Scientist: The target is a nucleotide modification associated domain-containing protein from Actinomycetes: MNTEMLAEMTRPTTEKALKKATRFQGNMMPVGEWIIATRWAWNFEREAMGYQAFCYRYTTAERGETASIRLAISSTEDHEDFTSQAEAGAWAMGMILAD

The starting antibody Fv is: VH: QVQLVQSGAEVKKPGASVKVSCKASGYTYTRYIMNWVRQAPRQGLEWMGMILFSTGKARYAQKFKDRVTMTRDTSTSTVYMELSSLRSEDTAVYYCARALSIDSPWYLQYWGQGTLVTVSS VL: DIVMTQTPLSLSVTPGQPASISCRSSESALNRNGNNDLYWYLHKPGQPPQLLIYLASNRESGVPDRFSGSGSGTDFTLKISRVEAEDVGVYYCMQYKEGTFTFGGGTKVEIK

The two are predicted to dock like this:
């Protein structure tokens, strides 16, 4: 098992590794046990484009598996889309700080 | 784990309508997008539209918008695609395909087995 | 309406040789997030389509590394470094844009 394979089996921390693990289209940044993700995308309920925010969380890996990441918070569930990437990121930061 | 089971093959006359069902089984939460894709003989895959299961809102490809209706039944975890005013060129295999999740709508991870609809006089 | 054009329409390949499939879109697949919303599917006889490549260049889990995707904007390529018998089928590019999907016309790959 080479060094790159071993690093990929542990907790992903780079934006490239996070996008690979989640298949997320947009910006991703780890913040402690959380990952803040923002994007410009179609909102199917509102039938319009908008900025969206998501919070993923690192979870304990199961036997024989890498550490997992799960989607925990989505702005598309309970919030209007944002008008900027910065506004979306600020919202996500507020959500993880309130946790 | 998630399985999509479609209704059986149908033979229809030109001018009729067909309604194909797609039942989700296994563990599935309700915020997902179901797509319909068809393949006619000697033609490629063709996206027909989608429905957001939680709300029943649908979005149709321009080619089919006047003849297709997509609906769902939350109590049976089933989506439906109805195509009206059938023509011989509508003879195709019709697939339902579920996006992985609402945050990955482009990722058609789960596909039904396909339903052959034959339109002949 | 987006038009996706694949070339060639069919490809007859000696086992072990490379194959290359081109996909051109009438509208850029590069989104505001900096990603290309371009996907490659393989449709084998008697099976539903399966995803091979997502976001132009990423292999889906379980897809052999002999498959690779490249390109940006309107021009994309799928390469198979060494074609095997199990690779037979019809390959499609697909673009996702503003809640809609558009498939290319397909490229049939056969073993000769």
């Amino acid at each position: 098992m080479n060094t790159e394979m071993l690093a990929e089996m542990t907790r992903p921390t780079t934006e490239k590794a996070l996008k690979k693990a989640t298949r997320f289209q947009g910006n991703m940044m780890p913040v402690g046990e959380w990952i803040i993700a923002t994007r410009w995308a179609w909102n199917f309920e509102r039938e319009a484009m908008g900025y969206q925010a998501f919070c993923y969380r690192y979870t304990t890996a199961e036997r024989g598996e890498t550490a997992s990441i799960r989607l925990a918070i989505s702005s598309t569930e309970d919030h209007e889309d944002f008008t900027s990437q910065a506004e979306a990121g600020a919202w996500a930061m507020g959500m993880i700080l309130a946790d | 784990q998630v399985q999509l089971v479609q209704s059986g093959a149908e033979v229809k006359k030109p001018g009729a309508s067909v309604k194909v069902s797609c039942k989700a089984s296994g563990y599935t939460y309700t915020r997902y997008i179901m797509n319909w894709v068809r393949q006619a003989p000697r033609q490629g895959l063709e996206w027909m539209g989608m429905i957001l299961f939680s709300t029943g809102k649908a979005r149709y490809a321009q080619k089919f918008k006047d003849r297709v209706t997509m609906t769902r039944d939350t109590s049976t975890s089933t989506v439906y695609m109805e195509l009206s005013s059938l023509r011989s060129e509508d003879t195709a295999v019709y697939y339902c395909a579920r996006a992985l999740s609402i945050d990955s709508p482009w990722y058609l991870q789960y596909w039904g087995q396909g339903t052959l609809v034959t339109v002949s006089s | 309406d987006i038009v996706m054009t694949q070339t060639p329409l069919s490809l007859s390949v000696t086992p072990g040789q490379p194959a290359s499939i081109s996909c051109r879109s009438s509208e850029s697949a590069l989104n505001r997030n900096g990603n290309n919303d371009l996907y490659w599917y393989l449709h084998k006889p008697g099976q539903p389509p399966q995803l091979l490549i997502y976001l132009a260049s990423n292999r889906e889990s379980g897809v052999p590394d002999r498959f690779s995707g490249s390109g940006s904007g309107t021009d994309f390529t799928l390469k198979i470094s060494r074609v095997e018998a199990e690779d037979v089928g019809v390959y499609y590019c697909m673009q996702y844009k503003e809640g809609t999907f558009t498939f290319g016309g397909g490229t049939k790959v056969e073993i000769k």

Where do they meet?

Colleague: With each chain numbered sequentially, the heavy chain surrounds target Phe44 and Glu45, and its CDR-H3 reaches Arg39, Phe54, Tyr56 and Leu71. Light CDR-L1 gathers around target Gln25 and Trp40, and both chains meet Arg23. All structures and binding changes here are computed predictions, not measurements.

Scientist: How does light E98Y, in CDR-L3, fare?

Colleague: It ranks worse than the start. Glutamate rests against target Met49, while tyrosine gives that up and only grazes Trp42, so the ring seems to find little useful surface.

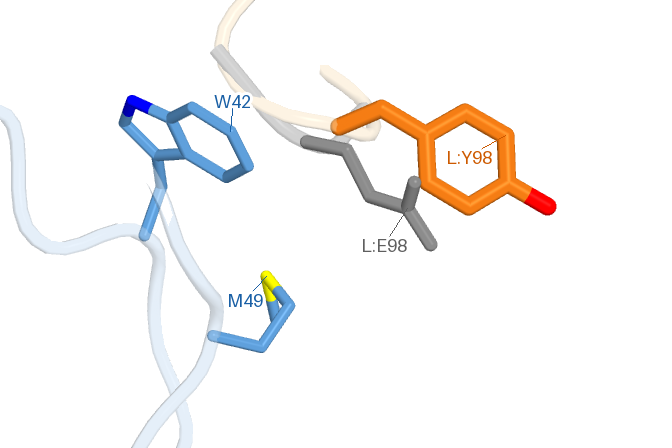
Light E98Y near target Trp42 and Met49, with the old side chain gray, the new one orange and target residues blue. Throughout, dashed lines are the polar contacts of just the one model drawn; a bond that most other predictions lack is treated as absent in the text.

Scientist: What about heavy T55K + heavy D103M + light R32L?

Colleague: Predicted affinity holds level, so the start remains the working design. Heavy Lys55 forms a salt bridge with target Glu45. Heavy Met103 lies among target aromatics and keeps its backbone hydrogen bond to Arg39, but loses the bond to Tyr56. Light Leu32 stays against target Trp40 without bonding to Tyr51. Gains and losses may cancel.

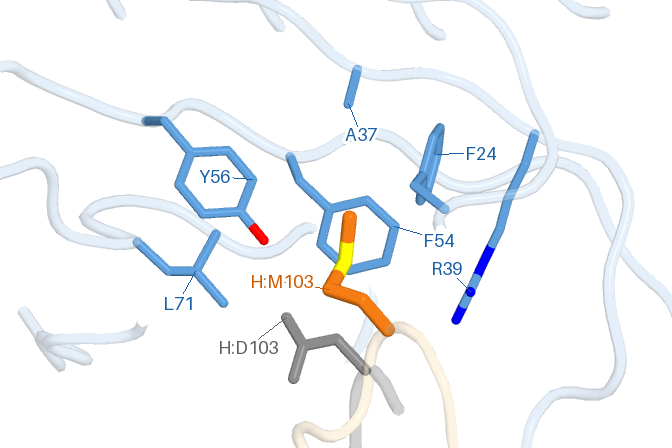
Heavy D103M among target Phe24, Arg39, Phe54, Tyr56 and Leu71.

Scientist: And heavy R59A + Y107K?

Colleague: That mutant ranks worse. It removes heavy Arg59 from target Trp42 and heavy Tyr107 from target Arg23. A lysine near Arg23 could be repelled, but the new pose is too uncertain to say.

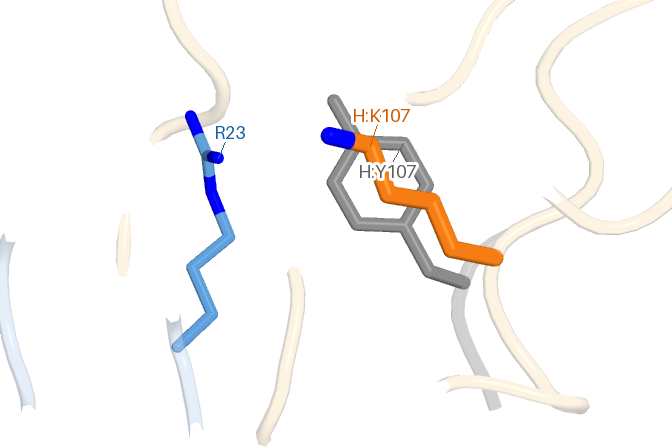
Heavy Y107K beside target Arg23.

Scientist: What does light G99W do?

Colleague: Predicted affinity falls. This CDR-L3 glycine just brushes target Trp42 and Phe44. Tryptophan may be too bulky there, though no reliable pose confirms it.

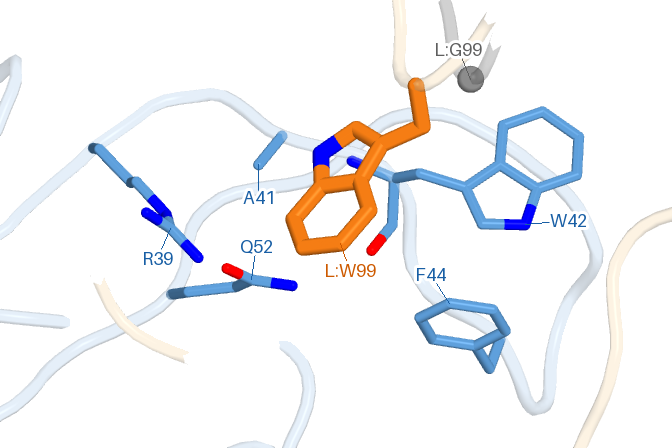
Light G99W near target Arg39, Trp42 and Phe44.

Scientist: And light G99V, at the same position?

Colleague: It ranks about the same, and glycine stays. Valine fits against target Trp42 and Phe44. Meanwhile heavy Asp103 trades its Tyr56 bond and Leu71 contact for a salt bridge to target Arg39, so the added packing comes with rearrangement elsewhere.

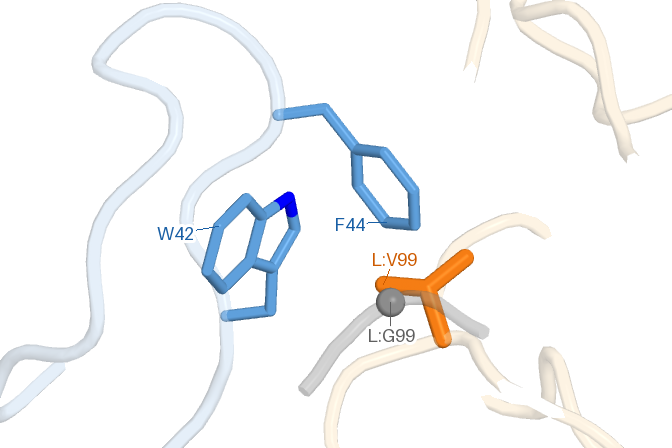
Light G99V beside target Trp42 and Phe44.

Scientist: How about heavy I33F, in CDR-H1?

Colleague: Predicted affinity rises sharply, and this becomes the working design. Both residues contact target Phe44, but phenylalanine may fit it better than isoleucine, which branches near the backbone. Heavy Tyr29 also gains the target's N-terminus while heavy Pro105 leaves Phe44, so the benefit may extend beyond local fit.

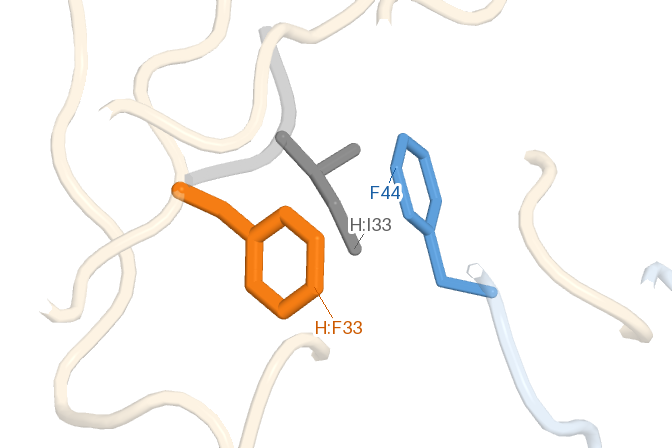
Heavy I33F beside target Phe44.

Scientist: What comes of heavy R31K + heavy K57M + light D37S?

Colleague: It ranks far worse. In the working design, heavy Arg31 bonds to the backbone of target Leu71 and pairs with Glu77, heavy Lys57 bonds to the backbone of target Glu45 and pairs with Glu47, and light Asp37 bonds to target Gln25. All those polar links vanish together, so the blame cannot be apportioned.

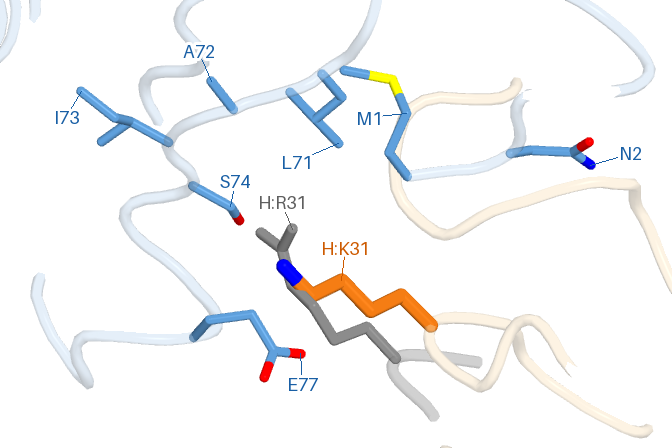
Heavy R31K near target Leu71, Ala72 and Glu77.

Scientist: And heavy K57M alone?

Colleague: It ranks worse than the working design. Methionine still touches target Phe44 and Glu45 from CDR-H2, but supplies neither the hydrogen bond nor the Glu47 salt bridge. That suggests lysine's polar tip matters beside this acidic patch.

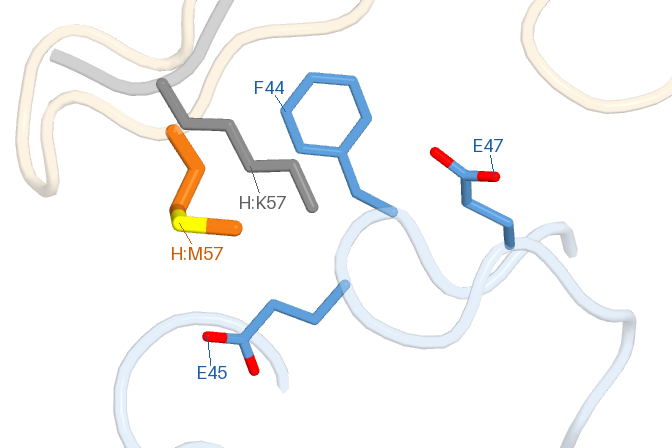
Heavy K57M with target Phe44, Glu45 and Glu47.

Scientist: What about heavy R98Y + light R32G + light N35H?

Colleague: Predicted affinity falls. Heavy Tyr98 loses arginine's salt bridge to target Glu4, and light Gly32 has no side chain to cover target Trp40. Light His35 stays against target Gln25 but bonds to Lys19 instead. Any of these could contribute.

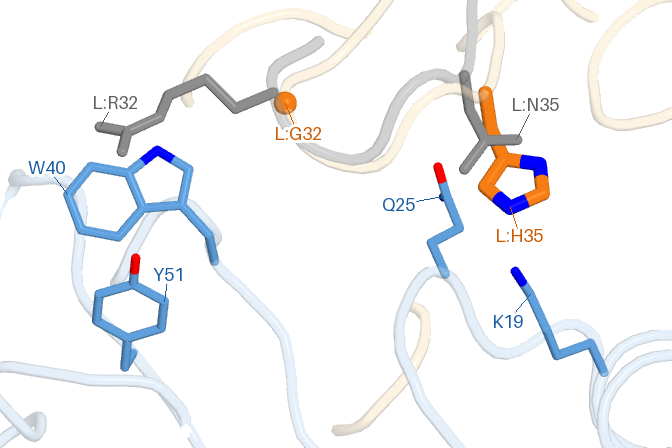
Light N35H + R32G near target Lys19, Gln25, Trp40 and Tyr51.

Scientist: How does heavy L52Y + D103N rank?

Colleague: Far worse. Heavy Tyr52 keeps target Phe44 and adds a hydrogen bond to Glu77. Heavy Asn103, however, loses aspartate's seat among target Phe54, Tyr56 and Leu71, along with the bonds to Arg39 and Tyr56. That looks the likelier cause, though it is not isolated.

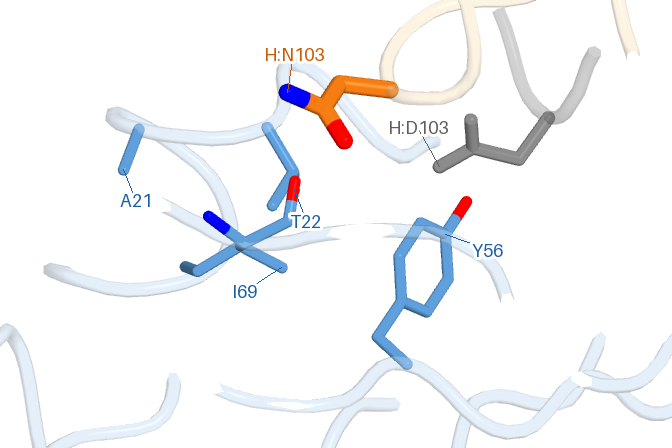
Heavy D103N near target Thr22 and Tyr56, with the old binder laid onto the new pose.

Scientist: And heavy S104Q + W106E, in CDR-H3?

Colleague: Predicted affinity rises, and both are carried forward. Heavy Gln104 keeps serine's bond to the backbone of target Thr22 and also reaches Arg23. Heavy Glu106 exchanges tryptophan's packing against target Gln25 and Arg39 for a hydrogen bond to Gln25, whose amide suits a carboxylate partner. Either replacement could be responsible.

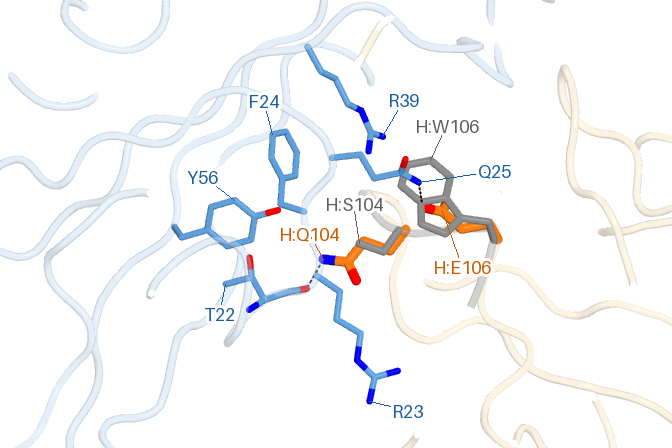
Heavy S104Q + W106E with target Thr22, Arg23, Gln25 and Arg39.

Scientist: What happens with heavy Y107I?

Colleague: The mutant ranks worse. Isoleucine still lies against target Arg23 but lacks tyrosine's hydrogen bond to its backbone, so nonpolar contact alone seems a poor substitute.

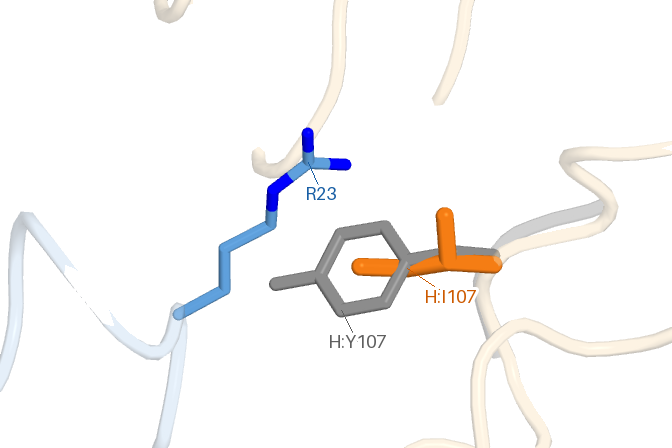
Heavy Y107I beside target Arg23.

Scientist: And light E60D, in CDR-L2?

Colleague: Predicted affinity is essentially unchanged, and glutamate stays. Either acid forms a salt bridge with target Arg23, so a shorter reach appears tolerable.

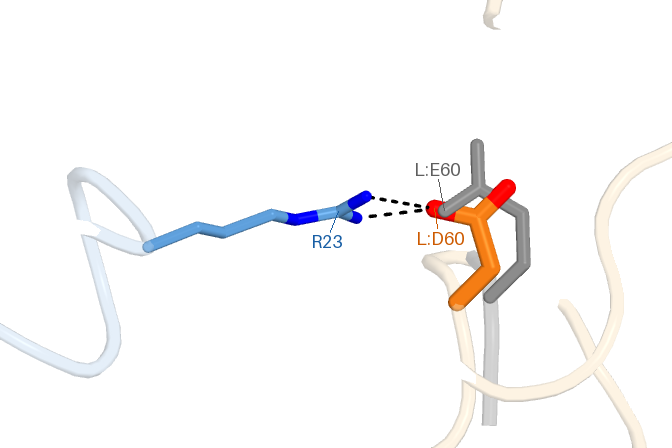
Light E60D beside target Arg23.

Scientist: What about heavy T55S + S101G + Q104V?

Colleague: It ranks better and becomes the working design. Heavy position 55 still only skims target Glu45, and 101 has no lasting contact either way. Heavy Val104 keeps target Arg23 but loses the Thr22 bond. These contacts don't explain the gain. The loops may settle differently, since heavy Leu100 now meets target Arg23 and heavy Arg59 meets target Trp42.

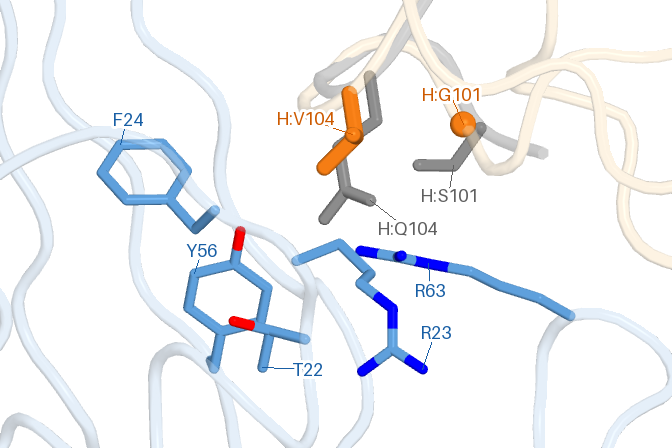
Heavy Q104V + S101G near target Thr22, Arg23 and Phe24.

Scientist: How does heavy Y29D + S54A do?

Colleague: It ranks about level and is not kept. Heavy Asp29 loses tyrosine's contact with target Arg63, while heavy position 54 stays unengaged. Both look peripheral.

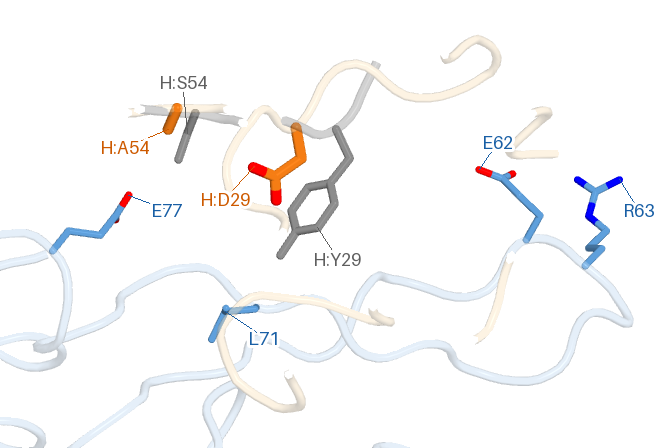
Heavy Y29D + S54A with target Glu62, Arg63, Leu71 and Glu77.

Scientist: And heavy F33L + K57H + R98Q?

Colleague: Predicted affinity hardly moves, so the working design stands. Heavy Leu33 still contacts target Phe44, hinting that shape matters more than aromaticity. Heavy His57 replaces lysine's polar links with hydrogen bonds to target Glu47 and the Phe44 backbone, which may preserve what methionine loses. Heavy Arg98 has no stable target partner by now, and neither does glutamine.

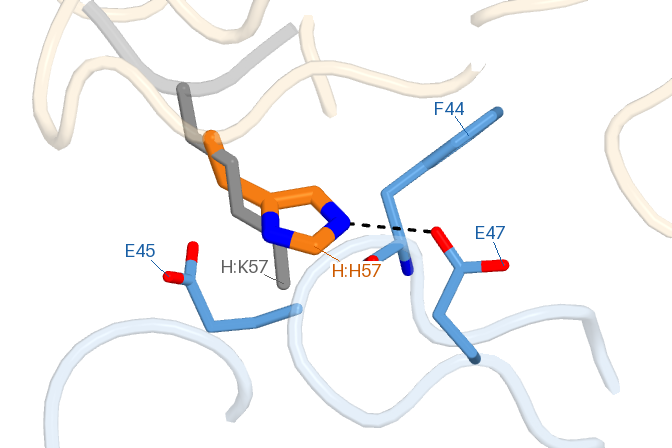
Heavy K57H with target Phe44, Glu45 and Glu47.

Scientist: What of heavy R31M + heavy R98W + light Y54Q?

Colleague: Predicted affinity falls steeply, and the pose shifts. Heavy Met31 loses arginine's bonds to the backbone of target Leu71 and Ala72 and its Glu77 salt bridge. Light Gln54, in the framework, retains little of tyrosine's contact with target Arg23. Heavy Trp98 finds no steady partner, though its bulk could act indirectly.

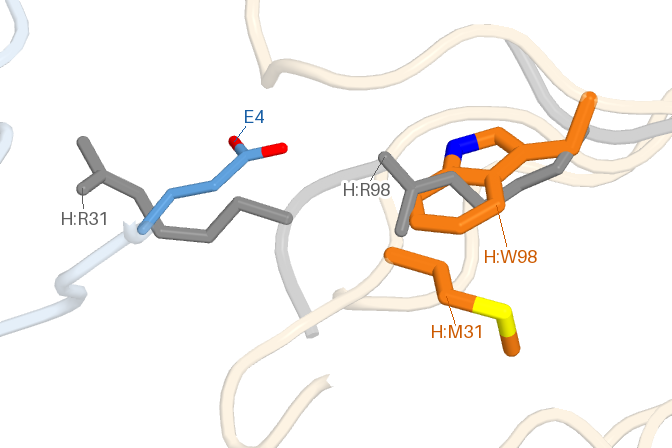
Heavy R31M + R98W with target Glu4, the old binder laid onto the new pose.

Scientist: And heavy S55N + Y110A?

Colleague: It ranks about the same and is set aside. Heavy Asn55 gains a hydrogen bond to target Glu45, and heavy Glu106 pairs with target Arg39. Heavy Ala110 loses tyrosine's bond to the backbone of target Gly64, perhaps offsetting those gains.

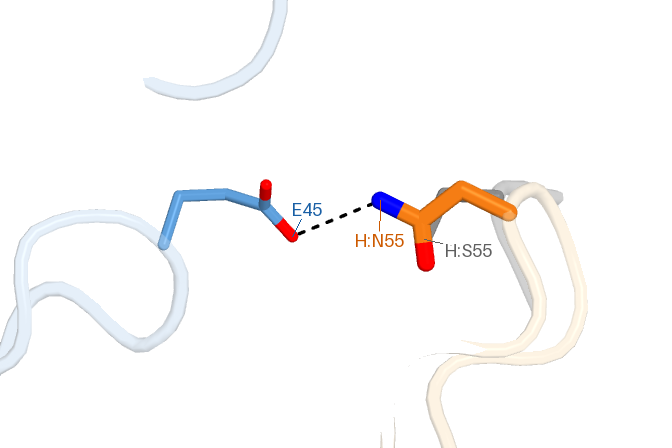
Heavy S55N beside target Glu45.

Scientist: Which design is best overall?

Colleague: The one carrying heavy I33F + T55S + S101G + S104V + W106E, with the light chain unchanged. It ranks far better than the start, and its interface is predicted with confidence.

Its sequence is: VH: QVQLVQSGAEVKKPGASVKVSCKASGYTYTRYFMNWVRQAPRQGLEWMGMILFSSGKARYAQKFKDRVTMTRDTSTSTVYMELSSLRSEDTAVYYCARALGIDVPEYLQYWGQGTLVTVSS VL: DIVMTQTPLSLSVTPGQPASISCRSSESALNRNGNNDLYWYLHKPGQPPQLLIYLASNRESGVPDRFSGSGSGTDFTLKISRVEAEDVGVYYCMQYKEGTFTFGGGTKVEIK

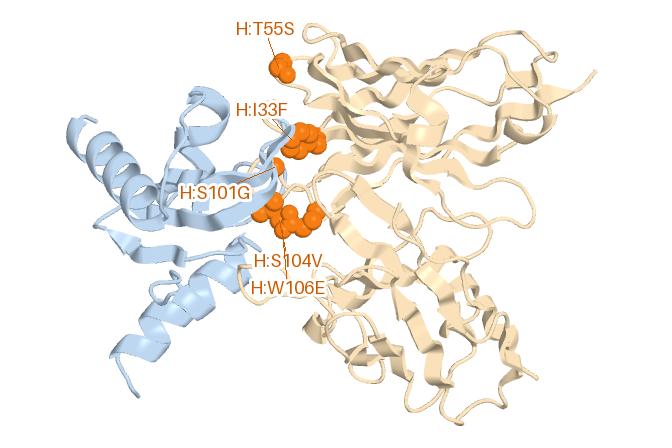
The final complex, with the target pale blue, the binder pale orange and side chains that differ from the start as orange spheres.

Scientist: So what does this target want from a binder?

Colleague: The predictions favor a well-shaped hydrophobic surround for target Phe44. Phenylalanine at heavy 33 is the clearest single gain over isoleucine, and leucine is tolerated in combination. Nearby, they favor hydrogen bond donors facing the target's acids and backbone: lysine or perhaps histidine at heavy 57 for Glu47, and arginine at heavy 31 for Glu77, though the case for Arg31 rests on combined replacements.

Heavy 103 appears to need its seat against target Phe54 and Tyr56 and its backbone bond to Arg39, which aspartate and methionine both keep. Target Arg23 is served by heavy Tyr107, light Tyr54 and either acid at light 60. Target Gln25 takes polar partners, namely heavy Glu106 and light Asn31, Asn35 and Asp37. Heavy Ser55, Gly101 and Val104 are favored as a group.

The predictions argue against tyrosine at light 98, tryptophan at light 99, and nonpolar replacements that keep the contact but drop the polar bonds at heavy 57 or 107.